Side-chain substitutions in an antibody Fv directed at a DUF982 protein

The target was a DUF982 domain-containing protein from the Rhizobium/Agrobacterium group, with the sequence: MLSVRWDKPVLVGDNLIFGPLEAHKFMMSGWPNIKDREFAVAESTILAALDGRKTPDEAREKFEAALKSAQLN

The starting Fv, numbered sequentially along each chain, was: VH: EVQLVQSGAEVKKPGSSVKVSCKASGGYFSSYPISWVRQAPGQGLEWMGAILPLLDITNYAQKFQGRVTITADESTSTAYMELSSLRSEDTAVYYCARADFPSSTLAYWGQGTLVTVSS VL: NFMLTQPHSVSESPGKTVTISCTRSSGNIENLFVQWYQQRPGSAPTTVIYEDDKRASGVPDRFSGSIDSSSNSASLTISGLKTEDEADYYCQSFDFSSHAVVFGGGTKLTVL

Modelled complex:
């Protein structure tokens, strides 16, 4: 469950992020910009995916939206 | 429906510790933060800290850093808050609350636990 | 880190409209989700408004929430004021950077 991966890796800078746990770790310690509402939505959906309430791909979509909002894509 | 049930009232002496429990039922536990909020008589709400049980991540208000320990047991869906080095000004009702995302709305509250610190 | 500032008390007559403000000390209120809670004596708080302007289940439509970017504040507005609305009201938001809940100081609403 915690090691679950989404089907399409997400590129952040020069690094690929393969799943919701890696994404959450990046959001907690590697997020360089001001955290906004899209950040909150992404964290919510990532935690839901880790807990089996949402799919990994739903979490990936919200993570990508938060990256775009923070201009990290 | 999510319900939070807290342990009973306690009377403590200065310098001692108190540990309050908060058992959740009726929903998911591990992926939602559990916050601890206290309210001294006639005073406002004061956030103490929270735990995200799934990842064992804790965050404490600066005022309580070093005196508060928040833990959770996923197998029993129970969160705990321990406050040490009690003083008379720690007399308050202590609430647990489960946050909802994305807003971090404290949507579900326990009934409160009165902790009285007196010599 | 930021603070949320509320008036200590407000009062108004039954049937009238009252507004309770909640001002963010630093940073933009627009970057936050703001919640409002009602607390009656001896009871735990209950949600009235979440995500700025959404009413919690069972809350009458005379309760509304709004954001005013120019004053960097959120507001809870209660129209058609009833004596049962007499309570303490708290705004709340979240500091995403520290993962800390932030409460306003609370406002005592008196219905005269």
């Amino acid at each position: 469950m915690l090691s679950v991966r989404w089907d399409k890796p997400v590129l952040v800078g020069d690094n690929l992020i393969f799943g919701p746990l890696e994404a959450h770790k990046f959001m907690m310690s590697g997020w360089p910009n001001i955290k906004d509402r899209e950040f909150a939505v992404a964290e919510s959906t990532i935690l839901a995916a880790l807990d089996g309430r949402k799919t990994p791909d739903e979490a990936r979509e919200k993570f990508e939206a938060a990256l775009k909002s923070a201009q990290l894509n | 429906e999510v319900q939070l049930v807290q342990s009973g009232a306690e009377v403590k002496k200065p310098g001692s510790s108190v540990k309050v429990s908060c058992k959740a039922s009726g929903g998911y536990f591990s992926s939602y933060p559990i916050s601890w909020v206290r309210q001294a008589p006639g005073q406002g709400l004061e956030w103490m800290g929270a735990i995200l049980p799934l990842l064992d991540i804790t965050n404490y208000a600066q005022k309580f850093q070093g005196r508060v320990t928040i833990t959770a047991d996923e197998s029993t869906s129970t969160a705990y808050m321990e406050l040490s080095s009690l003083r008379s000004e720690d007399t308050a009702v202590y609430y647990c609350a489960r946050a909802d995302f994305p807003s971090s709305t404290l949507a579900y509250w326990g009934q409160g636990t009165l902790v009285t610190v007196s010599s | 880190n930021f603070m949320l500032t509320q008036p200590h008390s407000v009062s108004e007559s039954p049937g009238k409209t009252v507004t309770i403000s909640c001002t963010r000390s630093s940073g933009n209120i627009e970057n936050l989700f703001v919640q409002w809670y009602q607390q009656r004596p001896g009871s735990a708080p209950t949600t009235v408004i979440y995500e700025d302007d959404k009413r919690a289940s069972g809350v009458p439509d005379r309760f509304s929430g709004s954001i005013d970017s120019s004053s960097n504040s959120a507001s809870l507005t209660i129209s058609g004021l009833k004596t049962e609305d007499e309570a303490d009201y708290y705004c709340q938001s979240f500091d995403f950077s520290s993962h800390a809940v932030v409460f306003g100081g609370g406002t005592k609403l008196t219905v005269l």

Every structure and effect reported here came from computational prediction, not from measurement.

The first mutant combined heavy-chain Ser31Gln with light-chain Leu32Gln, and the model predicted severely impaired binding. In the starting design, which served as the parent, Ser31 of CDR-H1 lay against target Leu47 and Asp51 and hydrogen-bonded to Asp51 and Arg53, while the backbone of Leu32 in CDR-L1 bonded to target Arg37. The mutant could not be placed reliably on the target. Glutamine may have been too long for the serine's site, but the two substitutions could not be judged separately.

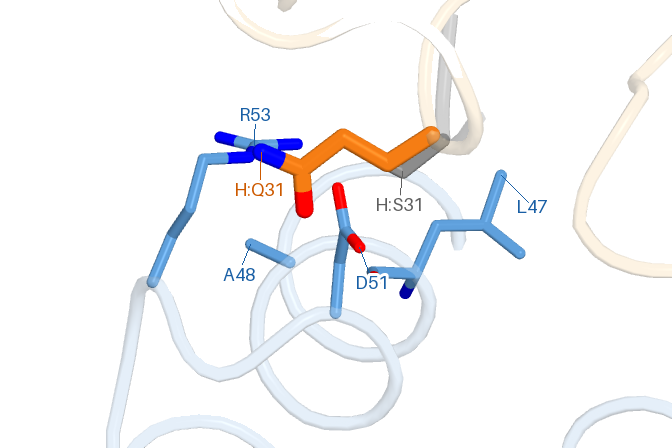
Heavy-chain Ser31Gln laid onto the parent's pose, with the old side chain in gray, the new one in orange and target Leu47, Ala48, Asp51 and Arg53 in blue. Only one of the repeated predictions is pictured each time, with dashes for its possible hydrogen bonds; the text follows the consensus of the predictions, so the two can differ.

Predicted engagement of the target strengthened with heavy-chain Phe101Leu. This CDR-H3 phenylalanine had rested against Ser44 and Leu47 on a target helix, whereas leucine touched only Ser44. The contacts alone did not explain the gain, although a smaller aliphatic side chain may have fitted the helix surface more easily than a rigid ring. This mutant became the parent.

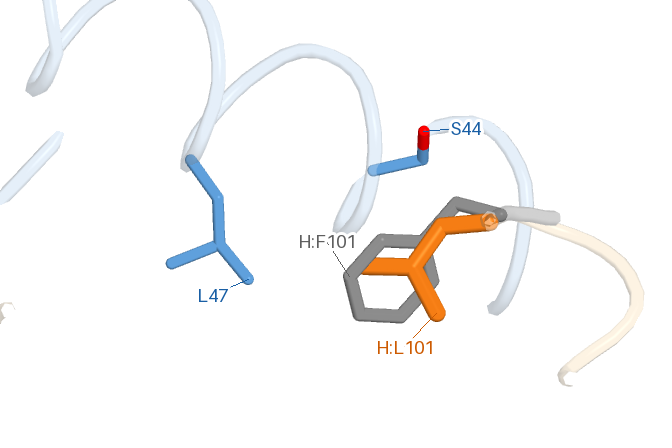
Heavy-chain Phe101Leu beside target Ser44 and Leu47.

Compared with that parent, heavy-chain Leu52Arg was predicted to be worse. In CDR-H2, a hydrophobic contact with target Leu47 gave way to a salt bridge with target Glu43. Nearby contacts also shifted, with heavy-chain Leu55 leaving target Leu2 and meeting Leu47. The new charge pair apparently did not repay the lost packing and the cost of drawing arginine out of water, and Leu52 was retained.

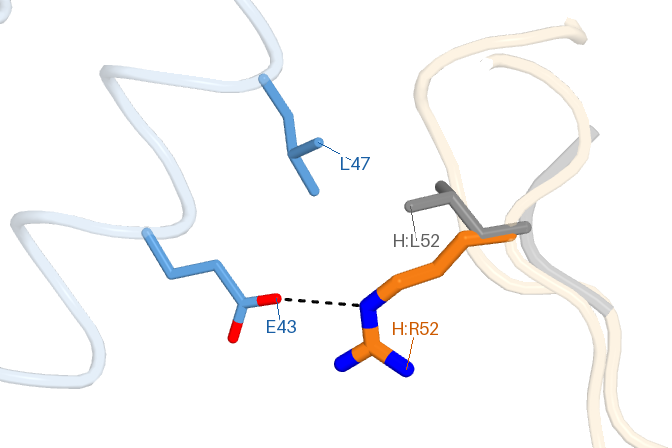
Heavy-chain Leu52Arg with target Glu43 and Leu47.

For heavy-chain Leu54Phe together with light-chain Phe33Ile, the model indicated greatly impaired binding. In the parent, Leu54 of CDR-H2 nestled against target Leu2 and Leu50, and Phe33 of CDR-L1 lay against target Arg37. No dependable arrangement of the mutant complex emerged. Since both substitutions preserved hydrophobic character, the loss suggested that size or shape mattered at one or both sites.

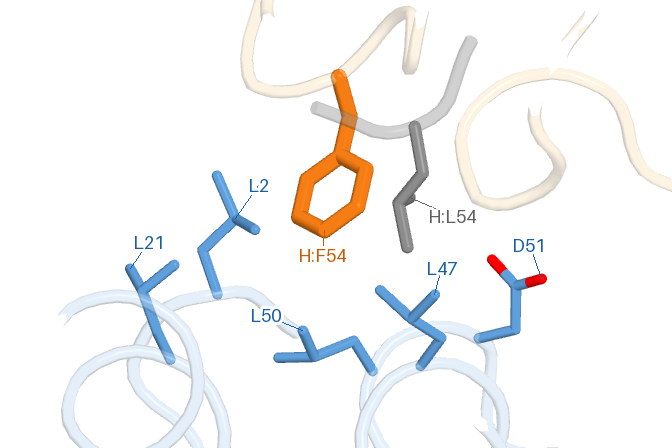
Heavy-chain Leu54Phe with target Leu2, Leu21, Leu47, Leu50 and Asp51.

Modelled engagement remained about the same with heavy-chain Ser31Gly and light-chain Asp52Gln. Glycine gave up the serine's packing but hydrogen-bonded to target Asp51 and Arg53 through its backbone. In CDR-L2, the salt bridge from Asp52 to target Arg37 dwindled to a marginal contact, while new contacts appeared elsewhere, including one between light-chain Phe96 and that arginine. The serine hydroxyl and the salt bridge thus seemed dispensable in this combination, but the parent was kept.

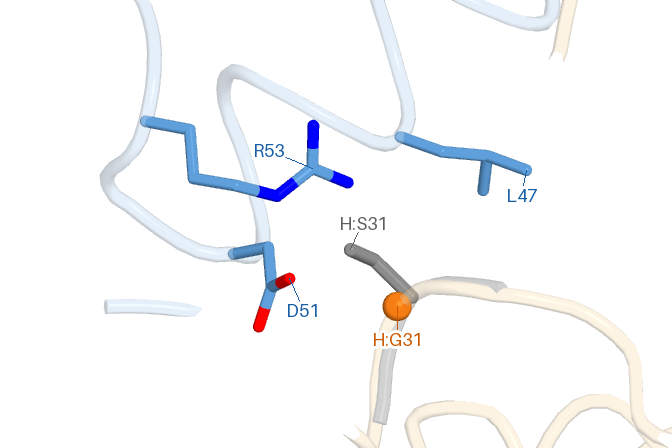
Heavy-chain Ser31Gly beside target Leu47, Asp51 and Arg53.

The mutant carrying heavy-chain Leu55Asp and light-chain Phe96Ala was computed to be far worse than the parent. Leu55 in CDR-H2 had contacted target Leu2 and His24, and Phe96 in CDR-L3 had covered target Lys35 and Ala40. The mutant's position on the target was uncertain. Either placing a charge at a packing site or removing a broad aromatic surface could have accounted for the loss.

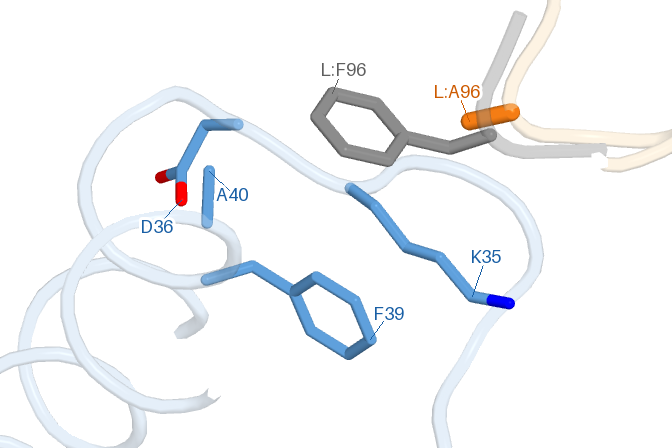
Light-chain Phe96Ala superimposed on the parent's pose, with target Lys35, Asp36, Phe39 and Ala40.

The model returned essentially unaltered binding for heavy-chain Leu54Ile. Isoleucine preserved the contacts with target Leu2 and Leu50 and also reached Asp51, while neighbouring heavy-chain Leu55 exchanged target Leu2 for Leu50. The site appeared to accept a differently branched aliphatic side chain of the same size, although the substitution was not carried forward.

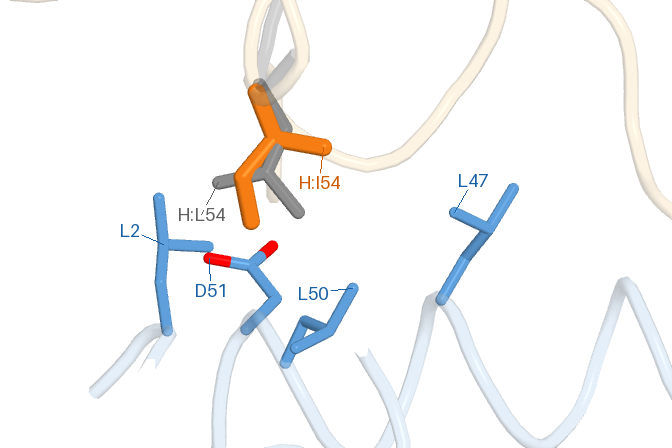
Heavy-chain Leu54Ile among target Leu2, Leu47, Leu50 and Asp51.

Predicted engagement fell sharply with heavy-chain Leu54Gln and Pro102Ile. In the parent, Leu54 met target Leu2 and Leu50, and Pro102 of CDR-H3 sat against target Ala40, Val41 and Ser44. The mutant gave no trustworthy complex for comparison. Glutamine brought a polar amide to a hydrophobic patch, and isoleucine removed proline's restraint on the loop while adding bulk, so either could have been responsible.

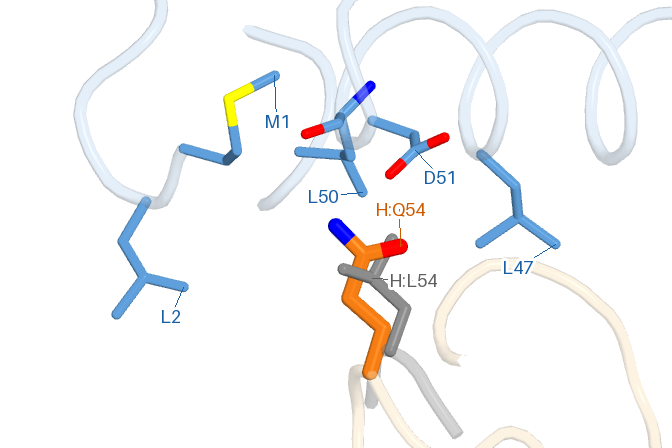
Heavy-chain Leu54Gln with target Met1, Leu2, Leu47, Leu50 and Asp51.

Relative to the parent, heavy-chain Ser104His with light-chain Ser97Asn was predicted to be better. Neither serine had made a persistent contact with the target. Asn97 in CDR-L3 now hydrogen-bonded to the backbone of target Asn33 and both bonded to and lay against target Lys35, while His104 in CDR-H3 only grazed target Glu43. Light-chain Asn31 also gained a contact with target Asp36. The longer reach of the asparagine amide toward this polar loop offered a plausible explanation, although neither substitution was tested alone. Both passed into the new parent.

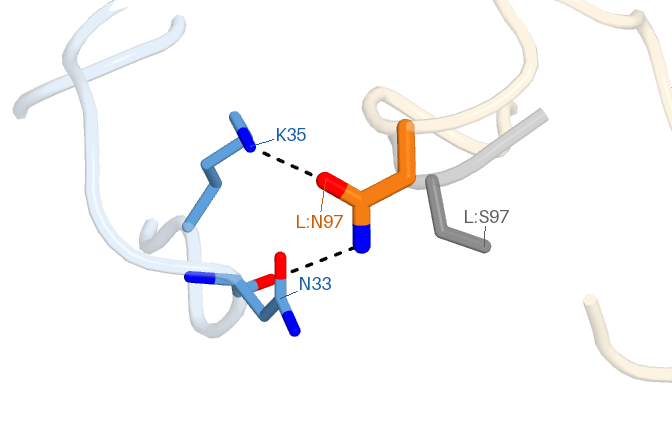
Light-chain Ser97Asn beside target Asn33 and Lys35.

For heavy-chain Ser31Val, the model predicted markedly impaired binding. Valine still touched target Asp51 but lost the serine's contact with Leu47 and its hydrogen bonds to Asp51 and Arg53. Adjacent heavy-chain Tyr32 also lost its hold on target Arg53, and light-chain Asn97 its packing against target Lys35. Because glycine had been tolerated here, the branched bulk of valine was a likelier cause than the missing hydroxyl. A small residue probably allowed the close approach needed for hydrogen bonding.

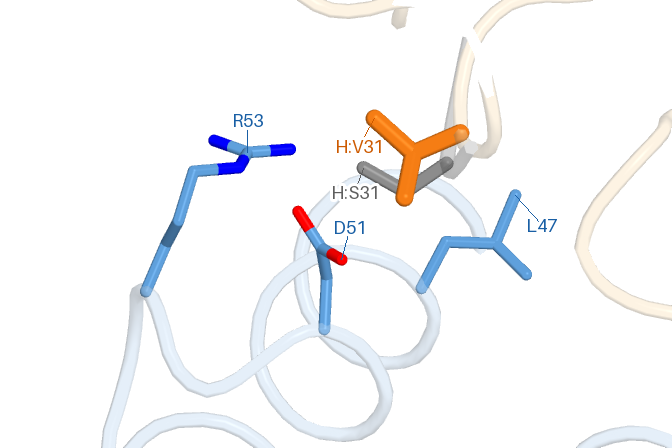
Heavy-chain Ser31Val with target Leu47, Asp51 and Arg53.

Computed engagement weakened greatly with heavy-chain Pro102Phe. Phenylalanine kept the contacts with target Ala40 and Val41 but left Ser44 and reached Arg37. At the same time, the backbones of light-chain Glu30 and Leu32 lost their hydrogen bonds to that arginine, and light-chain Asn31 parted from target Asp36. The large ring seemed to disturb the seating of CDR-L1, which the compact proline had left intact.

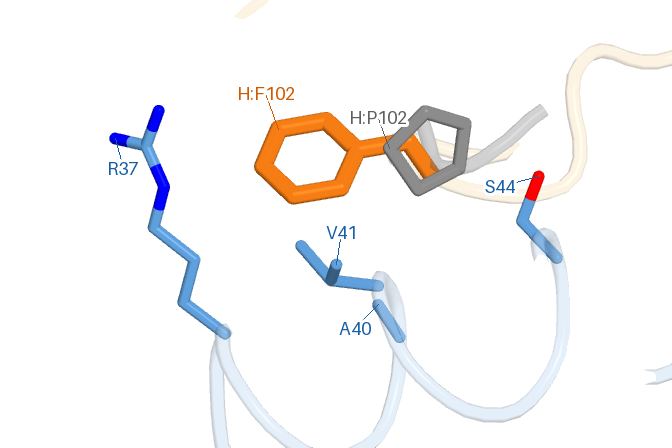
Heavy-chain Pro102Phe among target Arg37, Ala40, Val41 and Ser44.

Heavy-chain Leu101Met was predicted to be roughly equivalent to the parent. Where leucine touched only target Ser44, the longer methionine also reached Glu43 and Leu47. The wider contact brought no evident benefit, perhaps because ordering a flexible side chain offset it, and leucine was retained.

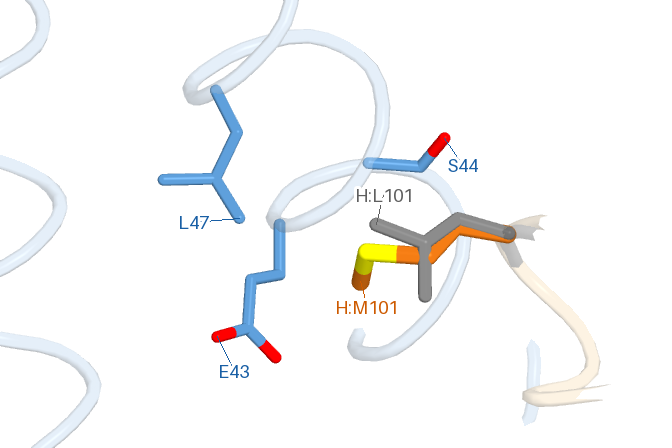
Heavy-chain Leu101Met beside target Glu43, Ser44 and Leu47.

The model indicated improved binding for light-chain His99Tyr. Histidine at this CDR-L3 position had rested against target Met28. Tyrosine maintained that contact and extended to target Glu43, adding both packing and a hydrogen bond. Light-chain Phe96 also met Glu43, and light-chain Asn97 settled against target Asn33. The phenol probably suited the site because it offered an aromatic face to the methionine and a hydroxyl within reach of the carboxylate. This mutant became the parent.

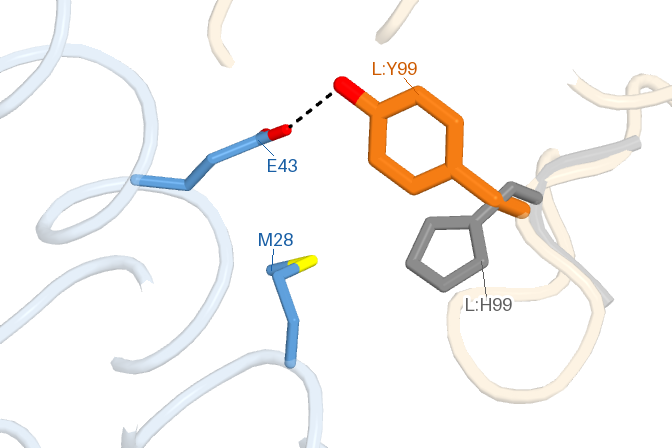
Light-chain His99Tyr with target Met28 and Glu43.

Predicted engagement persisted largely unchanged with heavy-chain Tyr32Asn and Leu54Ile. Tyr32 in CDR-H1 had lain against target Arg53 and hydrogen-bonded to it, whereas the shorter asparagine scarcely reached it. Ile54 reproduced the leucine's contacts with target Leu2, Leu50 and Asp51. As Leu54Ile alone had been neutral in an earlier parent, the tyrosine appeared to contribute less than its contacts implied. Neither substitution was kept.

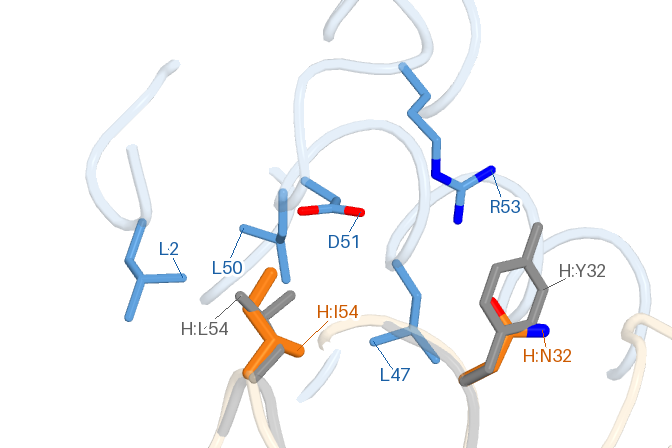
Heavy-chain Leu54Ile and Tyr32Asn with target Leu2, Leu47, Leu50, Asp51 and Arg53.

Against the same parent, heavy-chain Tyr32Asn paired with light-chain Leu32Asn was computed to be about equivalent. The heavy-chain asparagine again made only glancing contact with target Arg53. The light-chain asparagine preserved the backbone hydrogen bond to target Arg37 and added a bond to the backbone of target Lys35. Around it, light-chain Asn31 moved from target Asp36 to Ile34 and Arg37, and light-chain Asn97 lost its contacts with target Asn33. Gains and losses along this stretch may have cancelled, and the parent was unchanged.

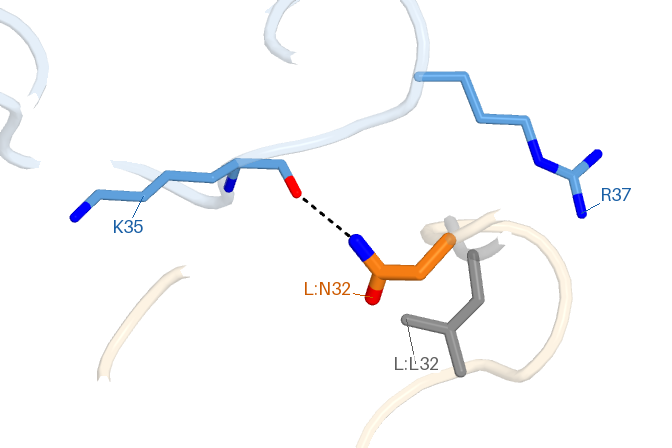
Light-chain Leu32Asn beside target Lys35 and Arg37.

For heavy-chain Leu101Phe, which restored the starting residue, the model predicted impaired binding. The ring kept the contact with target Ser44 and regained Leu47, but heavy-chain Leu54 lost target Asp51 and light-chain Phe96 lost target Glu43. Methionine had reached Leu47 without penalty, so the difficulty probably lay in the bulk and rigidity of the ring. Leucine had now been preferred to phenylalanine in two backgrounds.

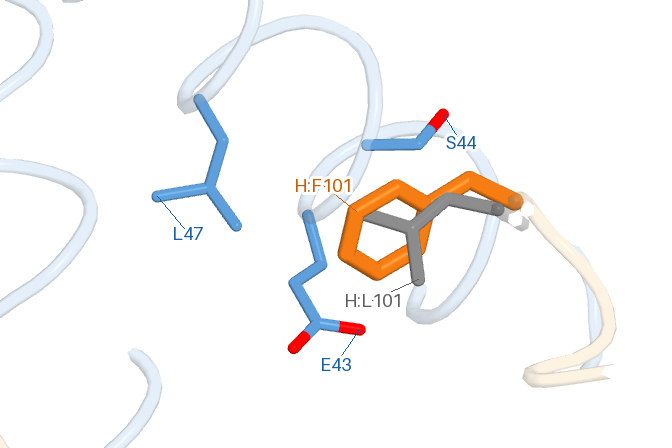
Heavy-chain Leu101Phe with target Glu43, Ser44 and Leu47.

Modelled engagement held about steady with heavy-chain Tyr28Phe and Leu101Thr. In CDR-H1, Phe28 lay against target Arg53 as the tyrosine had, suggesting that the hydroxyl was unnecessary. Thr101 retained the leucine's contact with target Ser44 and added a hydrogen bond to it. A small polar residue was therefore accommodated here, at least in this pairing, but the mutant did not replace the parent.

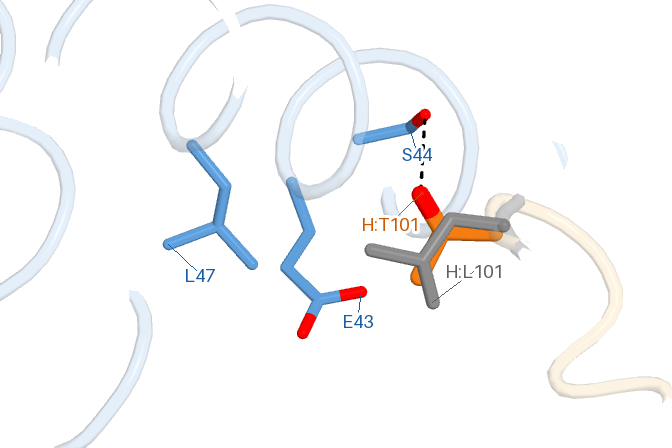
Heavy-chain Leu101Thr beside target Glu43, Ser44 and Leu47.

The best design overall carried heavy-chain Phe101Leu and Ser104His with light-chain Ser97Asn and His99Tyr. It was predicted to bind far better than the starting Fv, and in its confidently modelled interface heavy-chain His104 joined light-chain Tyr99 in hydrogen bonding to target Glu43.

Its sequence was: VH: EVQLVQSGAEVKKPGSSVKVSCKASGGYFSSYPISWVRQAPGQGLEWMGAILPLLDITNYAQKFQGRVTITADESTSTAYMELSSLRSEDTAVYYCARADLPSHTLAYWGQGTLVTVSS VL: NFMLTQPHSVSESPGKTVTISCTRSSGNIENLFVQWYQQRPGSAPTTVIYEDDKRASGVPDRFSGSIDSSSNSASLTISGLKTEDEADYYCQSFDFNSYAVVFGGGTKLTVL

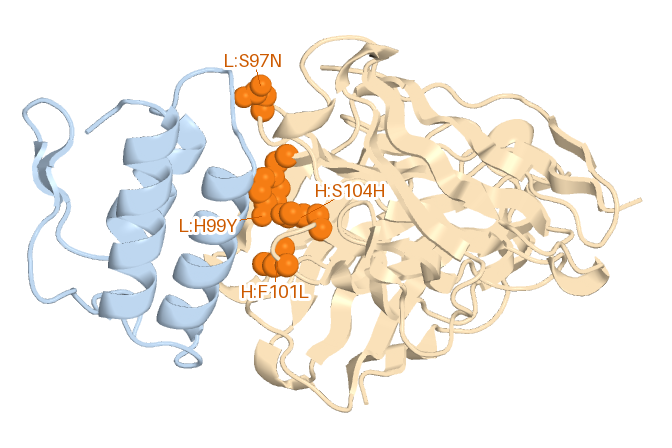
The whole final complex, with the target in pale blue, the binder in pale orange and the side chains that differ from the start as orange spheres.

Taken together, the predictions favored compact heavy-chain side chains along the target helix that bears Ala40, Ser44, Leu47 and Asp51. These were serine or glycine at position 31, proline at 102, and a nonaromatic residue at 101, where methionine and, in one pairing, threonine matched leucine. The hydrophobic surface around target Leu2, Leu47 and Leu50 was best served by aliphatic residues at heavy-chain positions 52, 54 and 55, with either leucine or isoleucine at 54. In the light chain, the predictions favored tyrosine at 99 to span target Met28 and Glu43, asparagine at 97 (introduced together with heavy-chain His104) to bond with target Asn33 and Lys35, and an undisturbed CDR-L1 backbone beside target Arg37.

The predictions argued against added bulk at heavy-chain 31 and 102, arginine at heavy-chain 52 and phenylalanine at heavy-chain 101. They also supported keeping heavy-chain Leu55 and the rings of light-chain Phe33 and Phe96, although that evidence came only from double mutants. Heavy-chain Tyr32 and light-chain Asp52 appeared replaceable despite their polar contacts, so a close steric fit and hydrogen-bond donors within reach of the target were better guides to predicted binding than salt bridges.